# Designing a minibinder for a CENP-V/GFA domain

A tryptophan on a β-strand is the landmark of this site, with hydrophobic side chains nearby and glutamates and lysines around the edges. It belongs to a CENP-V/GFA domain-containing protein from Alphaproteobacteria, the target for a 64-residue minibinder.

Target sequence, possibly one domain of the protein: MSTTGHSGRCLCGAVRFHTQATPKGASVCHCSQCRKQSGHLWASAYVPRDALDITGEVTWYASSEAAHRGFCATCGSNLFWAAHEEDTMSFALGALDGPTGLRLEKHIFTADKGDYYDIADDLPQKA

Starting binder: QSYYNAHGPVTPERARRIRDLVLRTGMSPKEAVRALAPDIADEPMMFTAMVELVRRVMRGENVN

Modelled complex:
Amino acid sequence: MSTTGHSGRCLCGAVRFHTQATPKGASVCHCSQCRKQSGHLWASAYVPRDALDITGEVTWYASSEAAHRGFCATCGSNLFWAAHEEDTMSFALGALDGPTGLRLEKHIFTADKGDYYDIADDLPQKA
Amino acid sequence: QSYYNAHGPVTPERARRIRDLVLRTGMSPKEAVRALAPDIADEPMMFTAMVELVRRVMRGENVN
């Protein structure tokens, strides 16, 4: 069965999102910010901002001058990343409901990876 | 709170080379990052980190 678009939510359901755009750039980020916020790694893909319908209240943390990270203040789910000057929004792949039809394409920031794990797959890595 | 000091494509040394291109040509930091670091230009988090680092270097901030 083919469905149009992708839908997801935080753990408690207070924040939900939907897009009919095709997500791009499915990747796993190993940077220290992603690790601290998520407790390990953060896997995401992105769409144009205006193609992502968000309902519920997102709390935004200004992670740098250029970007902020969206989460649910009720359950703590880390849902979004966005750069202020760009017109895309990244969303957590783990927040998607049902079969996603997506595959991870690469690892990014692997030079900043934690010491407690190895990368076992053969996907491209950007250090 | 910066991942700019990791080994890899987002480094202070690369940011200084990109800053030099900006100063020499007048192109924007984003254009210069796309020109000299095409390997990360379509990765939003890496692109944004590099542009931010270039701008900090241009302001004279200590990024080492």

All structures and binding outcomes here are predictions from modeled interfaces, not measurements.

In the starting model, the binder's third helix lies across that tryptophan, the target's W81, while binder loops reach toward the target's C-terminal end. Each variant adds one or more swaps to the incumbent, the best design so far, and is compared with it.

## The third helix over the tryptophan

When T48→F/A49→E/R55→Q is modeled, the complex is greatly destabilized. All three positions are on the binder's third helix. T48 rests against the target's W81 and A83, A49 grazes target F109, and R55 forms a salt bridge with target E85. The variant has no reliable docked structure, so its new contacts are unknown. A bulky ring at 48 and the loss of a charge pair at 55 are both plausible costs.

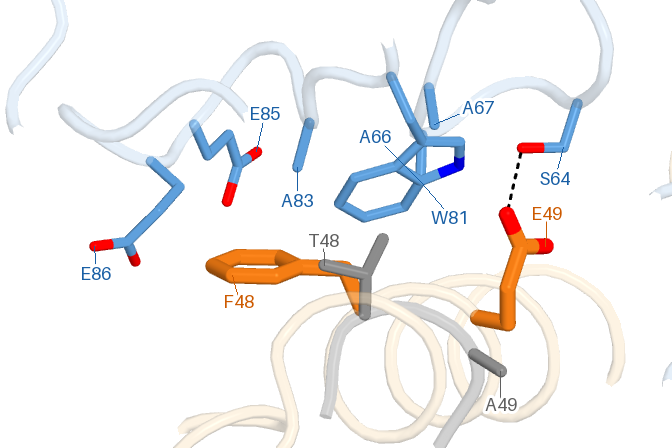
T48→F and A49→E near target W81, A83 and E85, with old side chains in gray, new ones in orange and target residues in blue. Dashes in these pictures mark polar contacts in a single prediction; the text goes by what most predictions agree on, which may be fewer bonds.

## The N-terminal loop and the hydrophobic patch

The H7→Q variant's predicted binding parallels the incumbent's. This binder loop histidine only brushes target A111 and A127, and glutamine keeps just the faint touch on A127. Binder N5 picks up a hydrogen bond to the backbone of target A111, to no net benefit. The starting design stays.

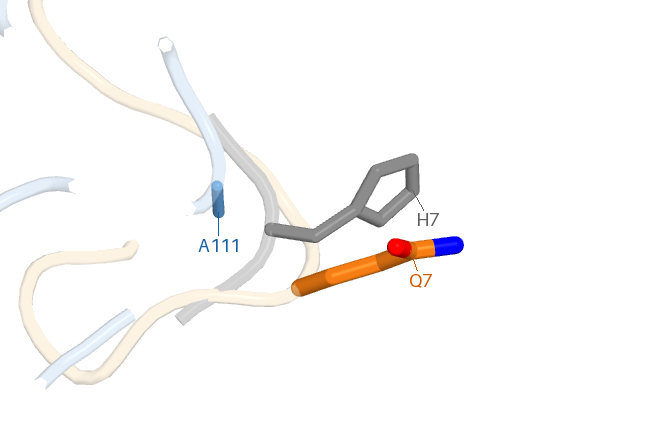
H7→Q beside target A111.

Per the model, binding after Y3→S moves neither up nor down. The binder's loop tyrosine leans on target C31, Q33 and F109, whereas the small serine makes no lasting contact. Those contacts appear dispensable, perhaps because a residue so near the chain's end is loosely held. The swap is not kept.

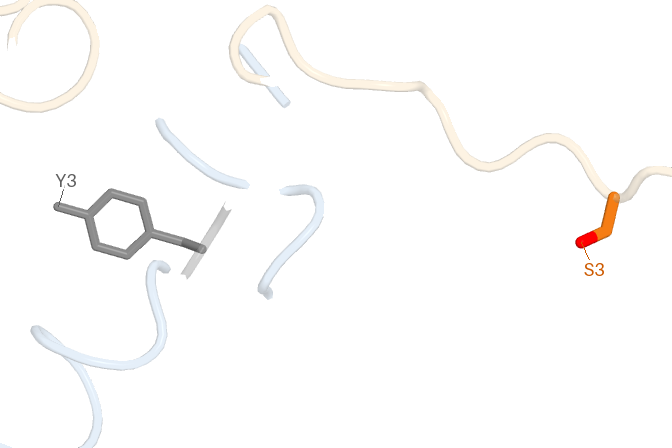
Y3→S, with the old binder laid onto the new pose and no target residue close enough to draw.

Bearing Y3→I/M46→D/F47→Y, the binder is predicted to bind far less strongly. No dependable pose emerges. Position 3 has just tolerated serine, and F47, on the third helix, only skims target E86. The likeliest culprit is the change to neighboring M46, which nestles against target I108, F109 and K126. Aspartate would put a short, charged group on a largely greasy surface, though the swap is not tested alone.

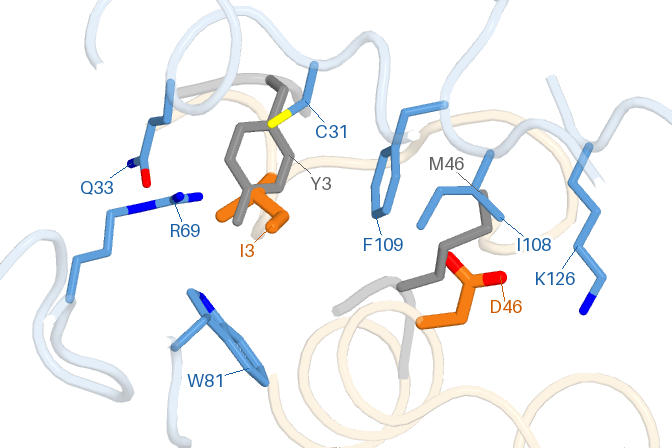
M46→D and Y3→I, with target residues including C31, Q33, I108, F109 and K126.

## The third helix and the acidic loops

For V10→Y/D42→Y/E52→I, the predicted outcome is a loss of affinity. Both binder loop positions behave much as before, with 10 on target F109 and 42 hardly reaching target Y46. On the third helix, E52 hydrogen-bonds to target S64 and the backbone of target E65 and A66. Isoleucine touches E65 and A66 but cannot make those bonds. Binder K30 also loses its hydrogen bond to target E85, while binder R34 gains a salt bridge to target E86. With so much shifting, no single swap can be blamed.

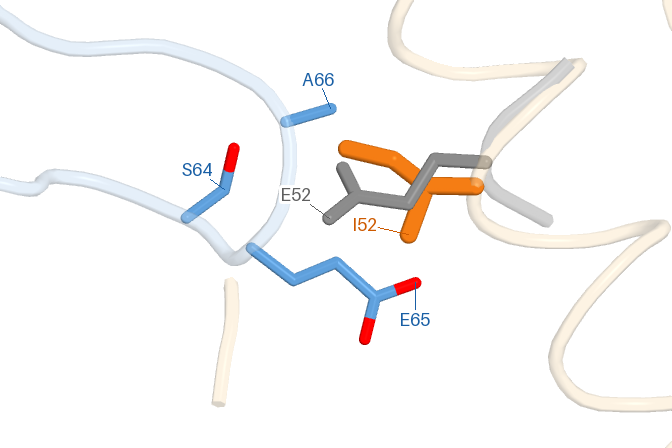
E52→I beside target S64, E65 and A66.

A49→E/R55→N is worth a look, because it impairs predicted binding. The new glutamate presses on target F109, a poor partner for a charge, and asparagine gives up the arginine's salt bridge to target E85. Binder M45 also trades target I108 for target W42. Both variants that acidify 49 and neutralize 55 fare badly, which suggests a poor charge match with the target's acidic loops.

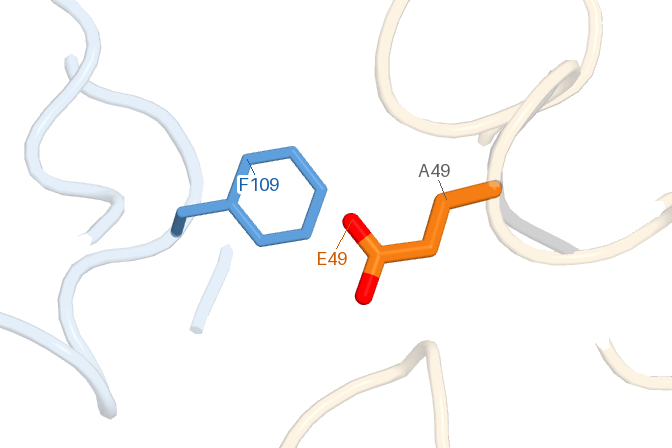
A49→E beside target F109.

When Y3→I/D39→E/E52→N is modeled, the complex's stability is essentially unaffected, and the incumbent stands. Position 3 again lets go of the target. Binder loop residue 39 keeps its hydrogen bond to target K126, which comes from its backbone. Asparagine at 52 still touches target A66 but loses the glutamate's hydrogen bonds, so these seem not to be essential. Removing a negative charge near target E65 may offset their loss.

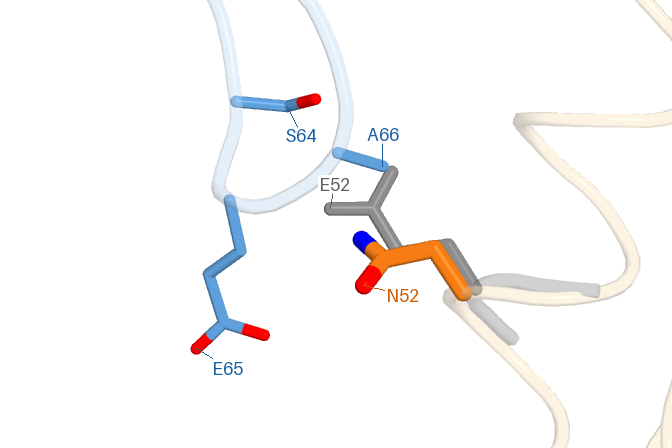
E52→N beside target S64, E65 and A66.

The T48→Y/E52→M variant's predicted binding badly underperforms the incumbent's. Tyrosine keeps target W81 and A83, extends to target E85 and E86, and hydrogen-bonds to E86. Meanwhile binder K30, on the second helix, loses its salt bridge to that same E86, and methionine at 52 merely touches target E65. Both variants with an aromatic ring at 48 suffer large losses, hinting that the ring crowds this spot, although neither isolates it.

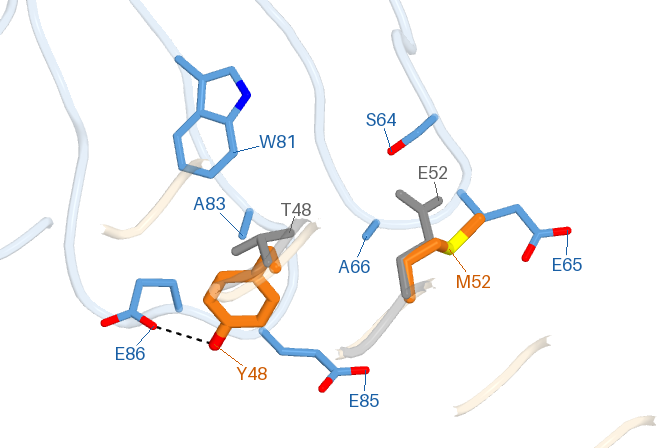
T48→Y and E52→M among target S64, E65, A66, W81, A83, E85 and E86.

## The binder's two ends and the target's tail

Per the model, binding after N5→P/M50→L moves upward. N5, in the binder's N-terminal loop, has no stable partner, but proline settles against target A111. Its ring suits a small nonpolar neighbor and may stiffen the loop. Position 50, on the third helix, stays off the target before and after, so any effect there is probably indirect. Binder R34 and F47 also gain contacts with target E86. The swaps share the credit, and both enter the new incumbent.

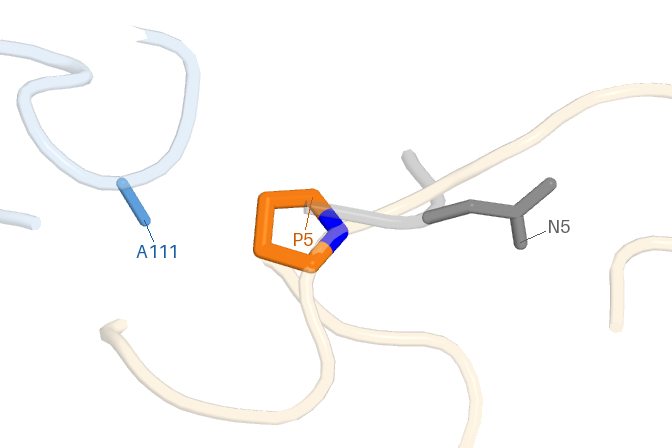
N5→P beside target A111.

Bearing N62→D, the binder is expected to bind with about unchanged strength. This loop position near the binder's C-terminus engages the target as neither amide nor acid, so the added charge has no evident partner. The incumbent keeps N62.

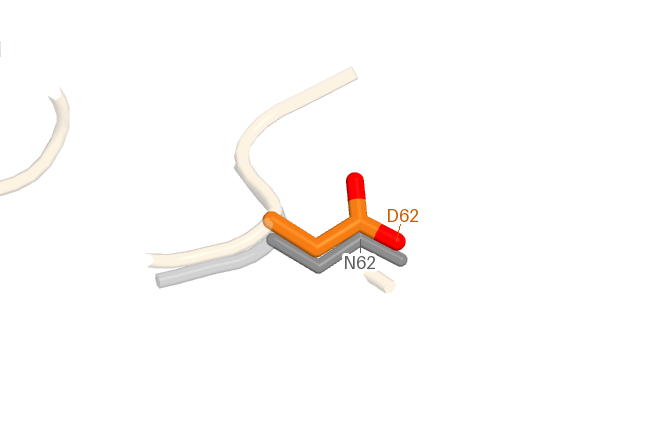
N62→D, with no target residue close enough to draw.

For P9→L, the predicted outcome is a gain of affinity. The binder's loop proline touches only target A127. Leucine lies against both K126 and A127 of the target and forms a backbone-to-backbone hydrogen bond with A127. Unlike proline, it has a backbone NH to donate, which may explain the new bond. Binder P5 now also reaches target D112, and binder D42 forms a salt bridge with target K126. This lone swap earns the credit and is carried forward.

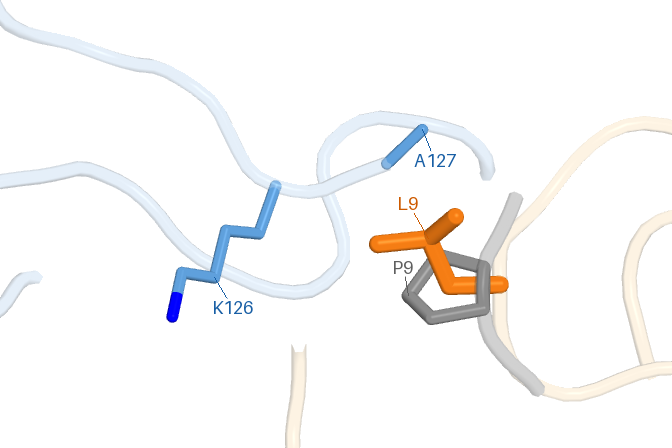
P9→L beside target K126 and A127.

## The central pocket and the binder's outer positions

D39→G/M45→F/R59→Y is worth a look, because it severely impairs predicted binding. Glycine preserves the backbone bond from 39 to target K126. M45, early in the third helix, sits among target C29, C34, W42, W81 and I108, and phenylalanine loses the cysteines, perhaps because a rigid ring cannot follow the pocket as methionine does. Farther along the helix, tyrosine forfeits R59's salt bridge to target E65. Binder D42 and E43 lose their bridges to target K126 too, so the damage is widespread.

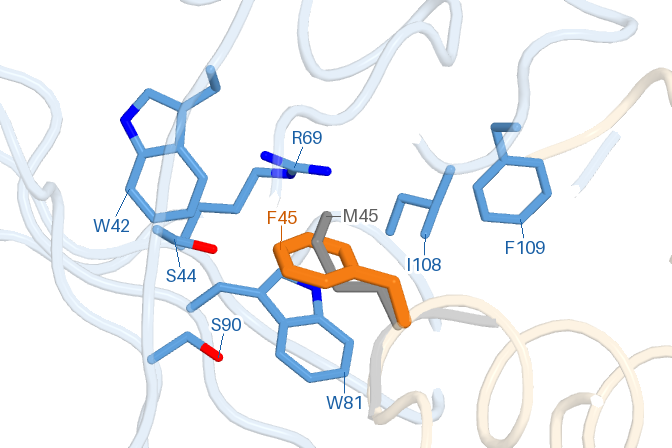
M45→F among target residues including W42, R69, W81, I108 and F109.

When T11→S/L21→Y/R24→K is modeled, the complex is stabilized. Position 11 is in a binder loop, and 21 and 24 are on the first helix. None holds a contact with the target before or after, so the contacts do not explain the gain. All three swaps pass into the new incumbent.

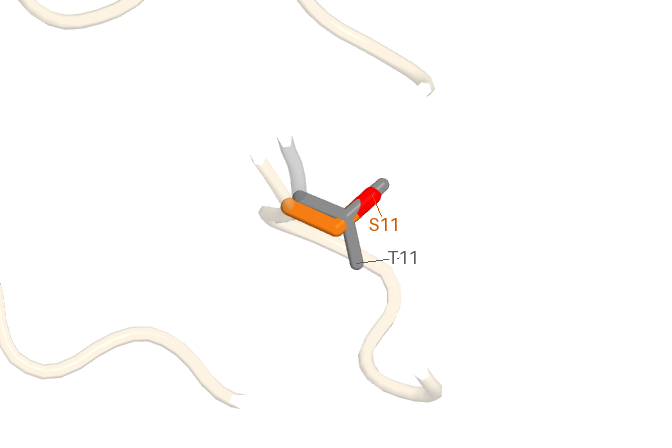
T11→S, with no target residue close enough to draw.

The E43→Q/M45→W/R55→I variant's predicted binding falls far short of the incumbent's. Tryptophan keeps the methionine's neighbors, adds target C34 and R69, and hydrogen-bonds to target S90. But E43, in the binder loop just before the third helix, normally pairs with target K106 and K126, and neutral glutamine only touches K106. Isoleucine at 55 drops the bridge to target E85, and binder K30, R34 and D42 each lose a salt bridge as well. A fuller pocket does not appear to compensate, and the large ring may itself displace the binder.

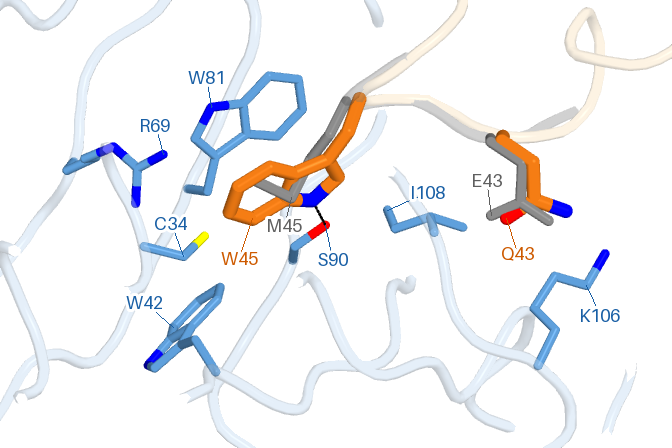
M45→W and E43→Q among target C34, W42, R69, W81, S90, K106 and I108.

## The polar rim

Per the model, binding after H7→L/T48→E/E52→D moves downward. Binder H7 by now rests on target A111, and leucine loosens that contact. Glutamate at 48 hydrogen-bonds to target S64 and adds target A66 and A67, but brings a charge beside target W81. Aspartate at 52, apparently too short, loses the hydrogen bonds yet keeps its negative charge near target E65. That could make it a worse bargain than the neutral asparagine seen earlier.

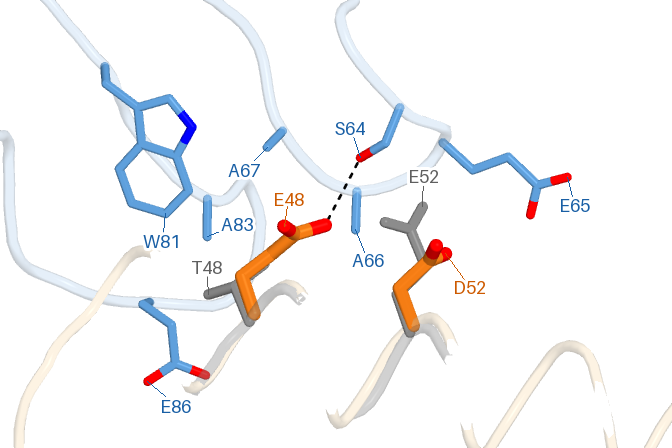
T48→E and E52→D among target residues including S64, E65, A66, A67 and W81.

Bearing D42→S/E43→L/F47→M, the binder is predicted to bind less strongly. Serine retains position 42's backbone hydrogen bond to target Y46, and leucine still lies against target K106 and K126. Neither can form the salt bridges that the two acids make with these lysines, which is the likeliest cost. Methionine at 47 gives up only a glancing contact with target E86.

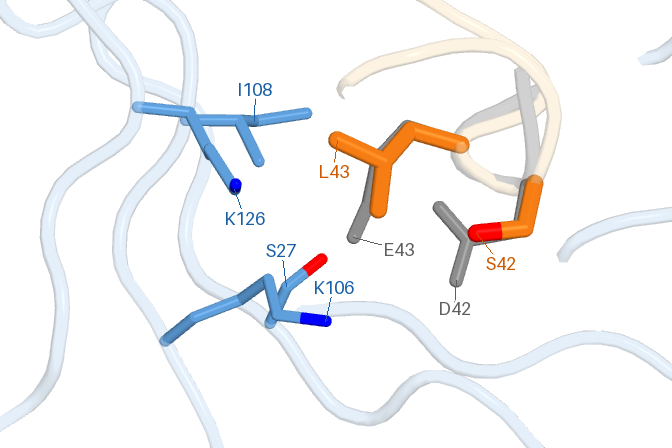
E43→L and D42→S near target S27, K106, I108 and K126.

For E43→F/E52→H, the predicted outcome is a loss of affinity. Phenylalanine covers target S27, K106 and I108, but the salt bridges from 43 disappear, along with binder D42's bridge to target K126. Histidine at 52 hydrogen-bonds to target E65 while losing target S64. As with glutamine and leucine, packing at 43 seems a poor substitute for charge, though all three come with other swaps.

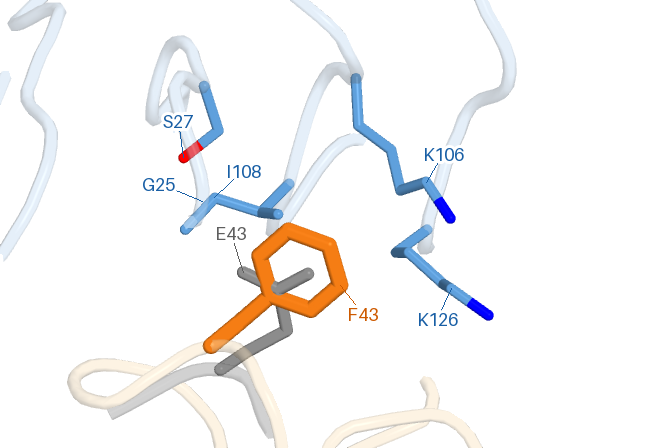
E43→F near target G25, S27, K106, I108 and K126.

## The complete interface

The best design overall carries N5→P/P9→L/T11→S/L21→Y/R24→K/M50→L. It is predicted to bind far better than the starting binder, and its modeled interface is confident.

Final binder: QSYYPAHGLVSPERARRIRDYVLKTGMSPKEAVRALAPDIADEPMMFTALVELVRRVMRGENVN

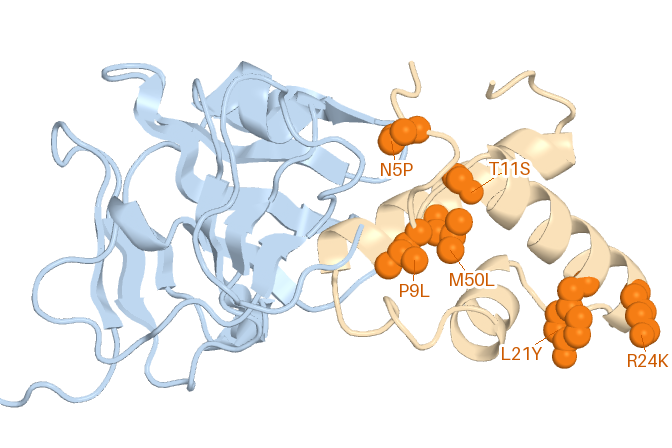
The whole final complex, with the target in pale blue, the binder in pale orange and side chains that differ from the start as orange spheres.

## What this target wants

At the center, the predictions favor the binder's original residues: P44 on target Y46 and W81, flexible M45 in the pocket by target W42 and W81, nonpolar M46 on target I108 and F109, and compact T48 over target W81 and A83. Variants with aromatic rings at 45 or 48, or acids at 46, 48 or 49, all lose predicted affinity, although always alongside other swaps.

Around that center, they favor complementary charges. Binder D42 and E43 meet the target's K126 and K106, while binder K30, R34, R55 and R59 face its E85, E86 and E65. Avoid trading these pairs for extra packing. At binder position 52, glutamate remains the choice, and asparagine is the only replacement seen in a variant that holds level.

Along the target's C-terminal stretch, the predictions favor leucine at binder position 9, with its backbone bonded to target A127, and, less certainly, proline at 5 against target A111. Binder positions 3 and 62 appear to ask for little.